# Changes to a minibinder against a formyl transferase

The target was a formyl transferase from Cohaesibacter gelatinilyticus.

Target sequence: MPELEAKFFRDQINILAPDLQILSANSDTELEKAVAHSQYPCHLFGFMTPVYVPSRHLSQLAKAYNLHPGPPSRPGFRPTHFAILERDREFGVTLHEMAPQIDAGTIVTTRYFGIEDLDTIPALEERAYVEALSLVQDYLPVILGMKEPAPYLGKDWSGAKMRSQDLQELEVRQKENPPK

Starting minibinder: RNFDDIDVETSYDPDTNTVSFHLSIDIGGRRYELDPSFKKADGEDLDEFIEHQKRMSLAFARRVGPQQ

Computed backbone of the complex, before any changes:
């Protein structure tokens, strides 16, 4: 949903910083091109994207932020799926600085919310998406480098960074040994 | 319940690996129309990708649409 979110955030960024150049990237190739055409202090923001930002790009940027669609305890692949399958009671979305490792940079803030007993993976994904939109909207001045965030005093990154094969293994275990 | 009438037309272009929607949704008596498109990564299941992006597009519309 890059075009929809990009328009939504661009309209708000234009109000906050009318002279700011905004470039969009939805692939590694587009990211390479966008970084190459940016010559002054350049900020990067990732929003629920699989596009990896290599260290060579991070060294060229003034600030680089990412929205992770999970809490600090669920780094890596599909945090919503792990949360539901492992019966977590709390979920959240995390705004953080990018680092060479995924889901590893300094946390700016986390927005937590409860998981209901009857919540499904699709329902949690939708809730996290809406919370992520709202969190990013509230933090646009920080993301743009116009405001320093308050010190983050919450929980840091924890747990293993999950991969797609870790989810496959969990799904097999759940099928053979259903919870409850 | 907060769900209204929803019309979704879906198309897929295999040459560009792109899913496109025409979304039309009633929210609070107003009609909102969106035409998002999404490029699928190789190795992603097409049907799961379509359903996921449709849900997210509808969630976007419900979050942003009432701001008019």
């Amino acid at each position: 949903m890059p075009e929809l979110e990009a328009k939504f955030f661009r309209d708000q960024i234009n109000i906050l910083a009318p002279d700011l150049q905004i470039l969009s990237a939805n692939s590694d190739t587009e990211l390479e091109k966008a970084v190459a055409h940016s010559q002054y202090p350049c900020h990067l923001f990732g929003f629920m994207t699989p596009v990896y930002v290599p260290s060579r790009h991070l060294s060229q940027l003034a600030k680089a932020y990412n929205l992770h669609p999970g809490p600090p305890s669920r780094p890596g692949f599909r945090p919503t799926h792990f949360a539901i399958l492992e019966r977590d009671r709390e979920f959240g979305v995390t705004l953080h600085e990018m680092a060479p490792q995924i889901d590893a940079g300094t946390i700016v803030t986390t927005r937590y919310f409860g998981i209901e007993d009857l919540d499904t993976i699709p329902a949690l994904e939708e809730r996290a998406y809406v919370e992520a939109l709202s969190l990013v909207q509230d933090y646009l001045p920080v993301i743009l480098g116009m405001k320093e965030p308050a010190p983050y005093l919450g929980k840091d990154w924890s747990g293993a960074k999950m991969r797609s094969q870790d989810l496959q293994e969990l799904e097999v275990r759940q099928k053979e040994n259903p919870p409850k | 319940r907060n769900f209204d009438d929803i019309d979704v037309e879906t198309s897929y272009d295999p040459d560009t690996n792109t899913v496109s929607f025409h979304l039309s949704i009633d929210i609070g008596g107003r009609r909102y129309e969106l035409d998002p498109s999404f490029k699928k990564a190789d190795g992603e299941d097409l049907d799961e990708f379509i359903e996921h992006q449709k849900r997210m597009s509808l969630a976007f519309a419900r979050r942003v649409g009432p701001q008019q």

All structures and outcomes here were computed rather than measured, with each effect judged by comparing predicted interfaces.

## Round 1: F to Y at position 38, F to M at position 60, V to A at position 64

This variant scored below the starting design, the first incumbent. The binder's helical F60 had lain against target L4, E5, F8 and Y129, with V64 also on F8 and the strand residue F38 on P2. The variant could not be placed reliably, perhaps because losing a ring and shortening its neighbour thinned this largely hydrophobic patch.

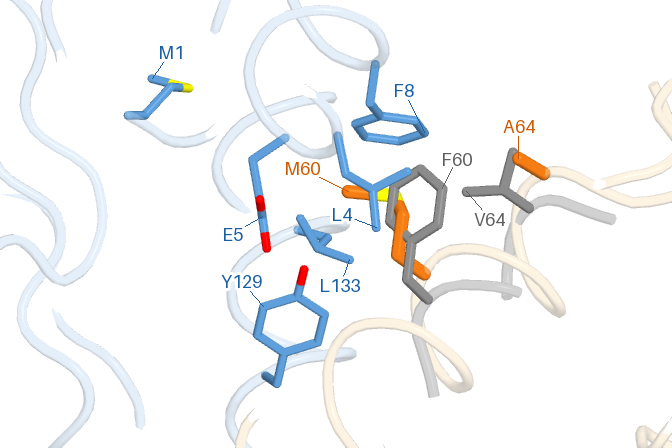
F to M at position 60 and V to A at position 64 near target L4, F8 and Y129, with old side chains gray, new ones orange and target residues blue. Each close-up shows one of several predicted models, with close polar atoms joined by dashes; the discussion ignores those that don't recur across predictions.

## Round 2: L to M at position 34, F to M at position 38

The pair was expected to reduce affinity sharply. Binder L34 and F38, on separate strands, had covered target L4 and P2, and the new binding mode was uncertain. Methionine is greasy but flexible, so it may have offered a less well-defined surface.

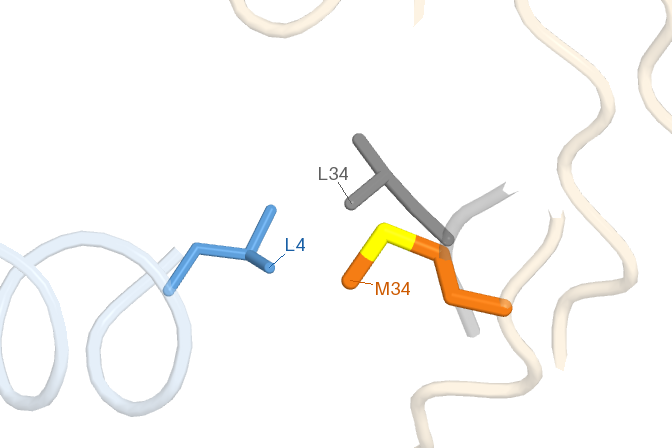
L to M at position 34 beside target L4, with the variant laid onto the earlier design's pose.

## Round 3: R to L at position 55, M to G at position 56, F to W at position 60

These helix changes were predicted to be very harmful, and left no dependable pose. Binder R55 had formed salt bridges with target E125 and E126, while M56 lay against both and Y129. Lost charge, a helix-loosening glycine or a larger ring at 60 could each have been responsible.

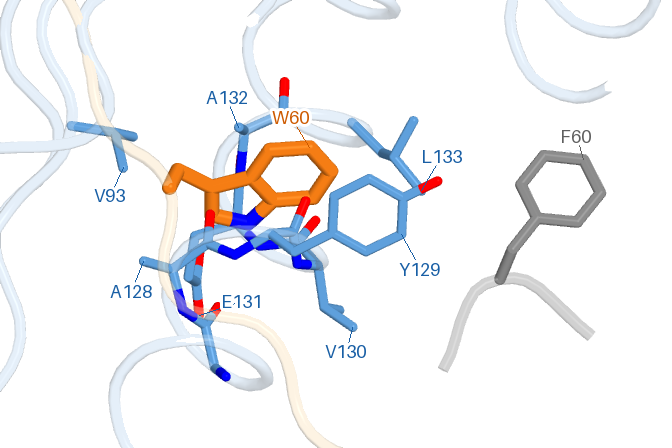
F to W at position 60 near target Y129, V130 and L133, with the variant superposed on the earlier design's pose.

## Round 4: S to Y at position 20, M to F at position 56, R to F at position 63

Together these were predicted to be harmless, scoring about level with the incumbent, which stayed. Binder R63 had touched target V130 and hydrogen-bonded to S134 and Q137. F63 instead met F8, L133 and S134, and binder Q67 picked up a hydrogen bond to Q137. F56 kept target E125 and Y129 but lost E126, while position 20 made no lasting contact either way. Gains and losses may have cancelled.

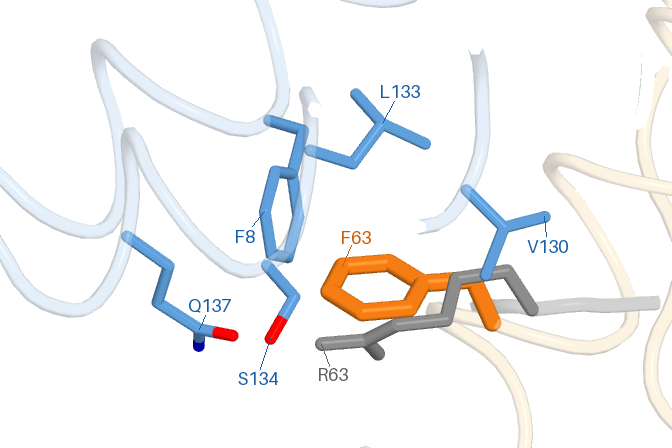
R to F at position 63 among target F8, V130, L133, S134 and Q137.

## Round 5: S to T at position 37, H to D at position 52

The result was expected to be a much weaker binder. The binder's strand residue S37 had only grazed target E3, and helical H52 only grazed E125, yet the modelled complex became unreliable. Such marginal contacts explained little, although an aspartate near E125 might have been repelled.

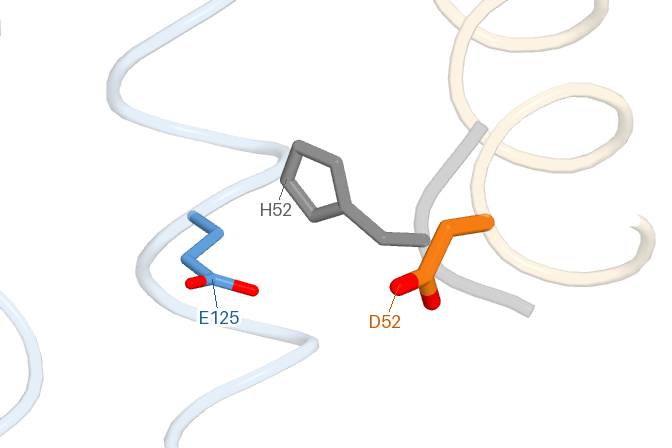
H to D at position 52 beside target E125.

## Round 6: P to E at position 36, R to E at position 63

This combination scored far below the incumbent and could not be positioned with confidence. Binder P36, in a loop, had rested on target L4, and R63 had reached V130, S134 and Q137. Both glutamates brought negative charge toward greasy patches on an already acidic face, probably a poor match.

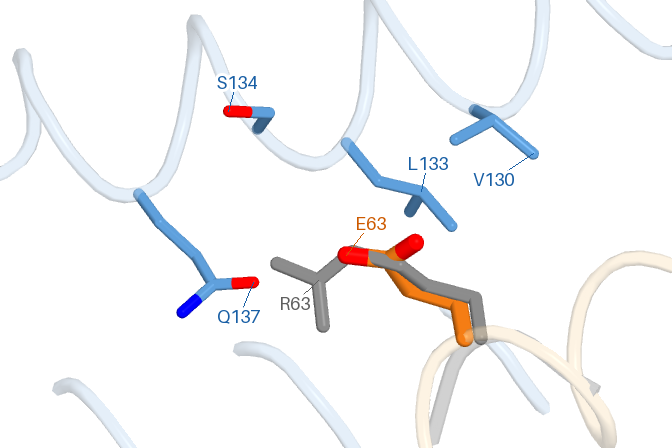
R to E at position 63 near target V130, L133, S134 and Q137.

## Round 7: R to F at position 63, V to T at position 64

The variant was expected to be a stronger binder and became the incumbent. As in round 4, binder F63 traded arginine's hydrogen bonds for packing against target F8, L133 and S134, while binder Q67 bonded to Q137. T64, similar in shape to valine, stayed on F8. The ring plausibly suited this hydrophobic spot, but it had also appeared in a neutral round and could not take sole credit.

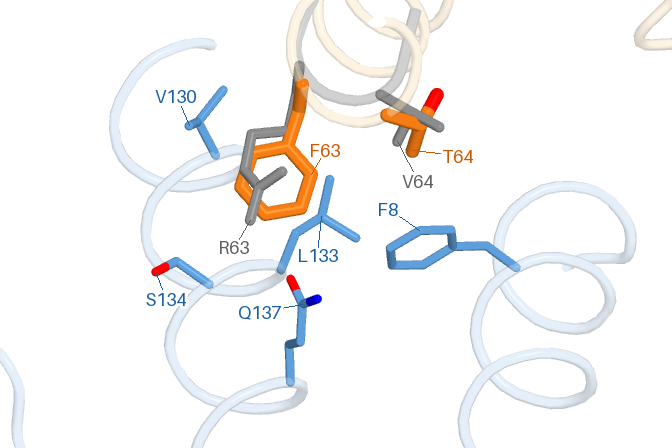
R to F at position 63 and V to T at position 64 near target F8, L133, S134 and Q137.

## Round 8: L to F at position 34, Q to E at position 67

These changes were expected to reduce affinity and were dropped. Binder F34 still touched target L4, as leucine had, but E67 lost the hydrogen bond to Q137, and binder R55 lost its salt bridge to E126. The missing polar contacts seemed the likelier cause. Glutamate, unlike glutamine, has no side-chain hydrogen to donate.

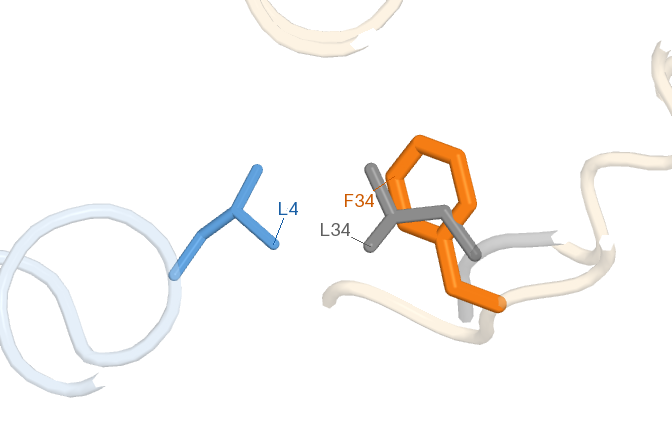
L to F at position 34 beside target L4.

## Round 9: R to Y at position 55, A to F at position 59

Predicted affinity fell steeply, and no trustworthy arrangement emerged. Binder R55 had lain on target P122 and E126, pairing with the latter's charge, and A59 had sat against Y129. Tyrosine could not supply that charge, and phenylalanine may have crowded a space suited to a methyl group.

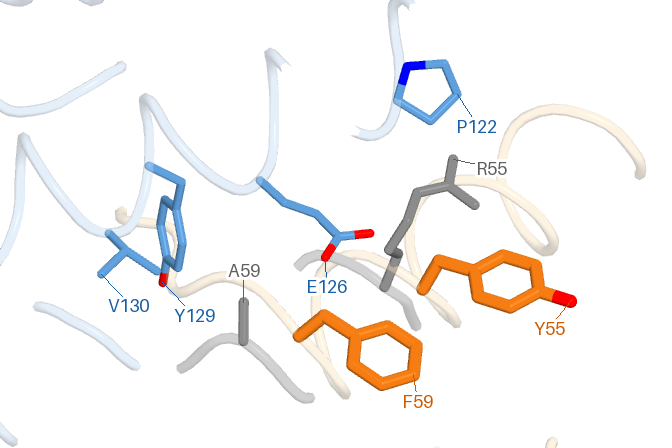
R to Y at position 55 and A to F at position 59 near target P122, E126 and Y129, with the variant laid onto the earlier design's pose.

## Round 10: I to T at position 25, Q to L at position 68

This pair was predicted to be helpful, and both changes were carried forward. Neither the binder's strand position 25 nor its terminal position 68 touched the target consistently, before or after. Binder A59 gained contact with target E126, hinting at a small shift, but the contacts did not really explain the improvement.

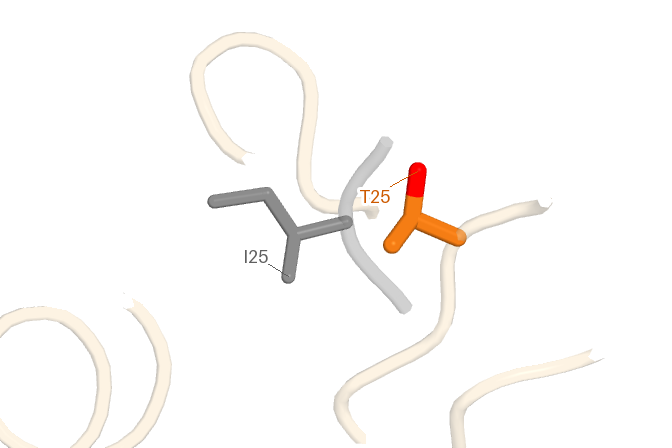
I to T at position 25, with no target residue close enough to be drawn.

## Round 11: M to K at position 56, Q to N at position 67

The variant scored far below the new incumbent. Binder K56 made a salt bridge with target E5 and kept Y129, but gave up methionine's packing on E125 and E126. The shorter N67 no longer held Q137. The new charge pair apparently did not make up for these losses.

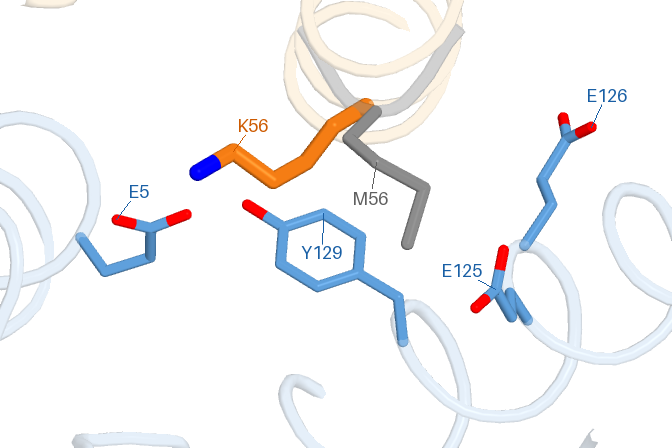
M to K at position 56 among target E5, E125, E126 and Y129.

## Round 12: F to W at position 60, Q to R at position 67

A much weaker binder was expected here, with its placement in doubt. Binder F60 had fitted among target L4, E5, F8 and Y129, and Q67 had bonded to Q137. Tryptophan may have been too large, as suspected in round 3, though arginine at 67 could also have contributed.

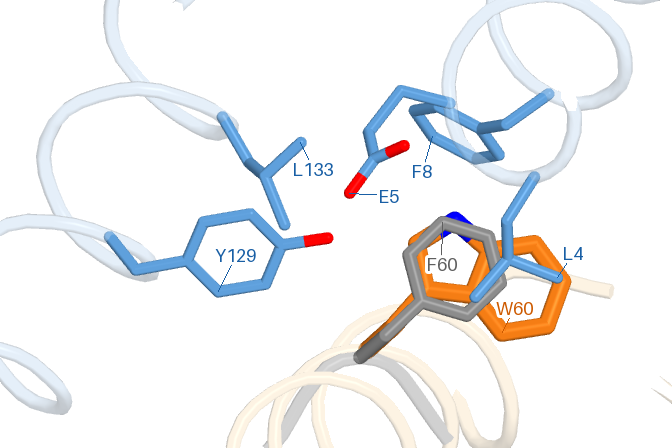
F to W at position 60 among target L4, E5, F8, Y129 and L133.

## Round 13: A to E at position 59, Q to G at position 67

The two changes were predicted to be severely harmful, and the docking was unconvincing. Binder A59 had nestled against target E126 and Y129, where glutamate would probably add both crowding and repulsion. Glycine removed the side chain that had reached Q137.

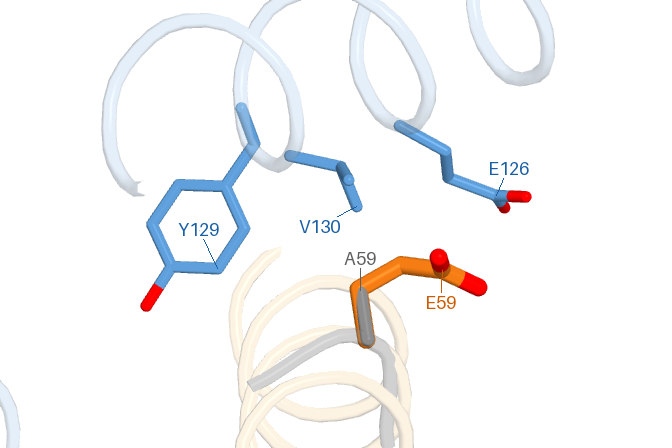
A to E at position 59 near target E126, Y129 and V130.

## Round 14: R to F at position 55, T to Y at position 64

This design scored far below the incumbent, without a credible pose. Binder R55 had by then been packing on target P122 with no steady salt bridge, and T64 on F8. Phenylalanine may have suited the acidic surroundings of 55 poorly, or tyrosine may have overfilled the space beside F8.

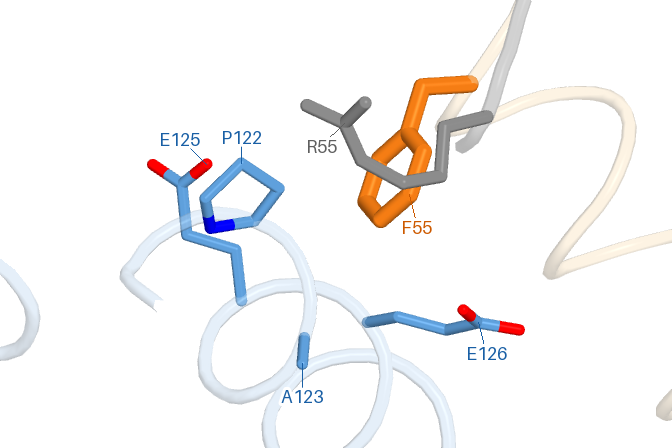
R to F at position 55 near target P122, E125 and E126.

## Round 15: T to A at position 25, M to F at position 56, G to W at position 65

These changes were expected to enhance affinity, and all were kept. Binder F56 lay on target E125 and Y129, releasing methionine's contact with E126, while positions 25 and 65 had no stable target contact before or after. Ring packing against Y129 may have helped, but F56 had also featured in the neutral round 4, so the source of the gain remained uncertain.

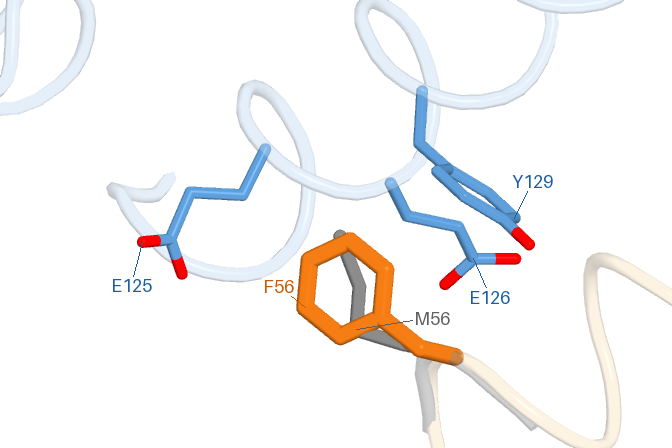
M to F at position 56 near target E125, E126 and Y129.

## What the predictions favored

The round 15 design was the best overall. It scored far above the start and had a confidently predicted interface.

Final minibinder: RNFDDIDVETSYDPDTNTVSFHLSADIGGRRYELDPSFKKADGEDLDEFIEHQKRFSLAFARFTWPQL

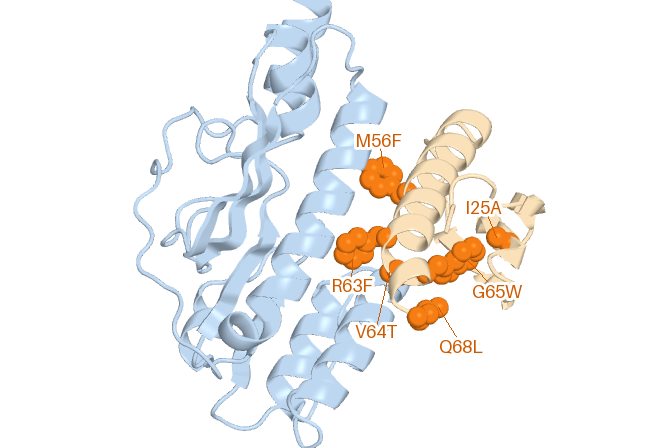
The whole final complex, with the target pale blue, the binder pale orange and side chains that differ from the start as orange spheres.

The predictions favored a binder helix laying hydrophobic side chains across the target's helices. Binder F60 sat centrally on target L4, E5, F8 and Y129, flanked by F56 on E125 and Y129 and by F63 on F8, L133, S134 and Q137. Methionine also served at 56. Small residues suited binder position 59, against E126 and Y129, and position 64, against F8. Outside the helix, binder L34 and P36 covered target L4.

The edges favored polar partners. Binder R55 finished on target P122 with a salt bridge to E125, and binder Q67 hydrogen-bonded to Q137.

Because changes always came in groups, the warnings were inferences. The predictions argued against replacing binder R55, F60 or Q67, against bulky rings at 59 or 64, against lysine or glycine at 56, and against bringing acidic side chains to this face at 36, 52, 59 or 63.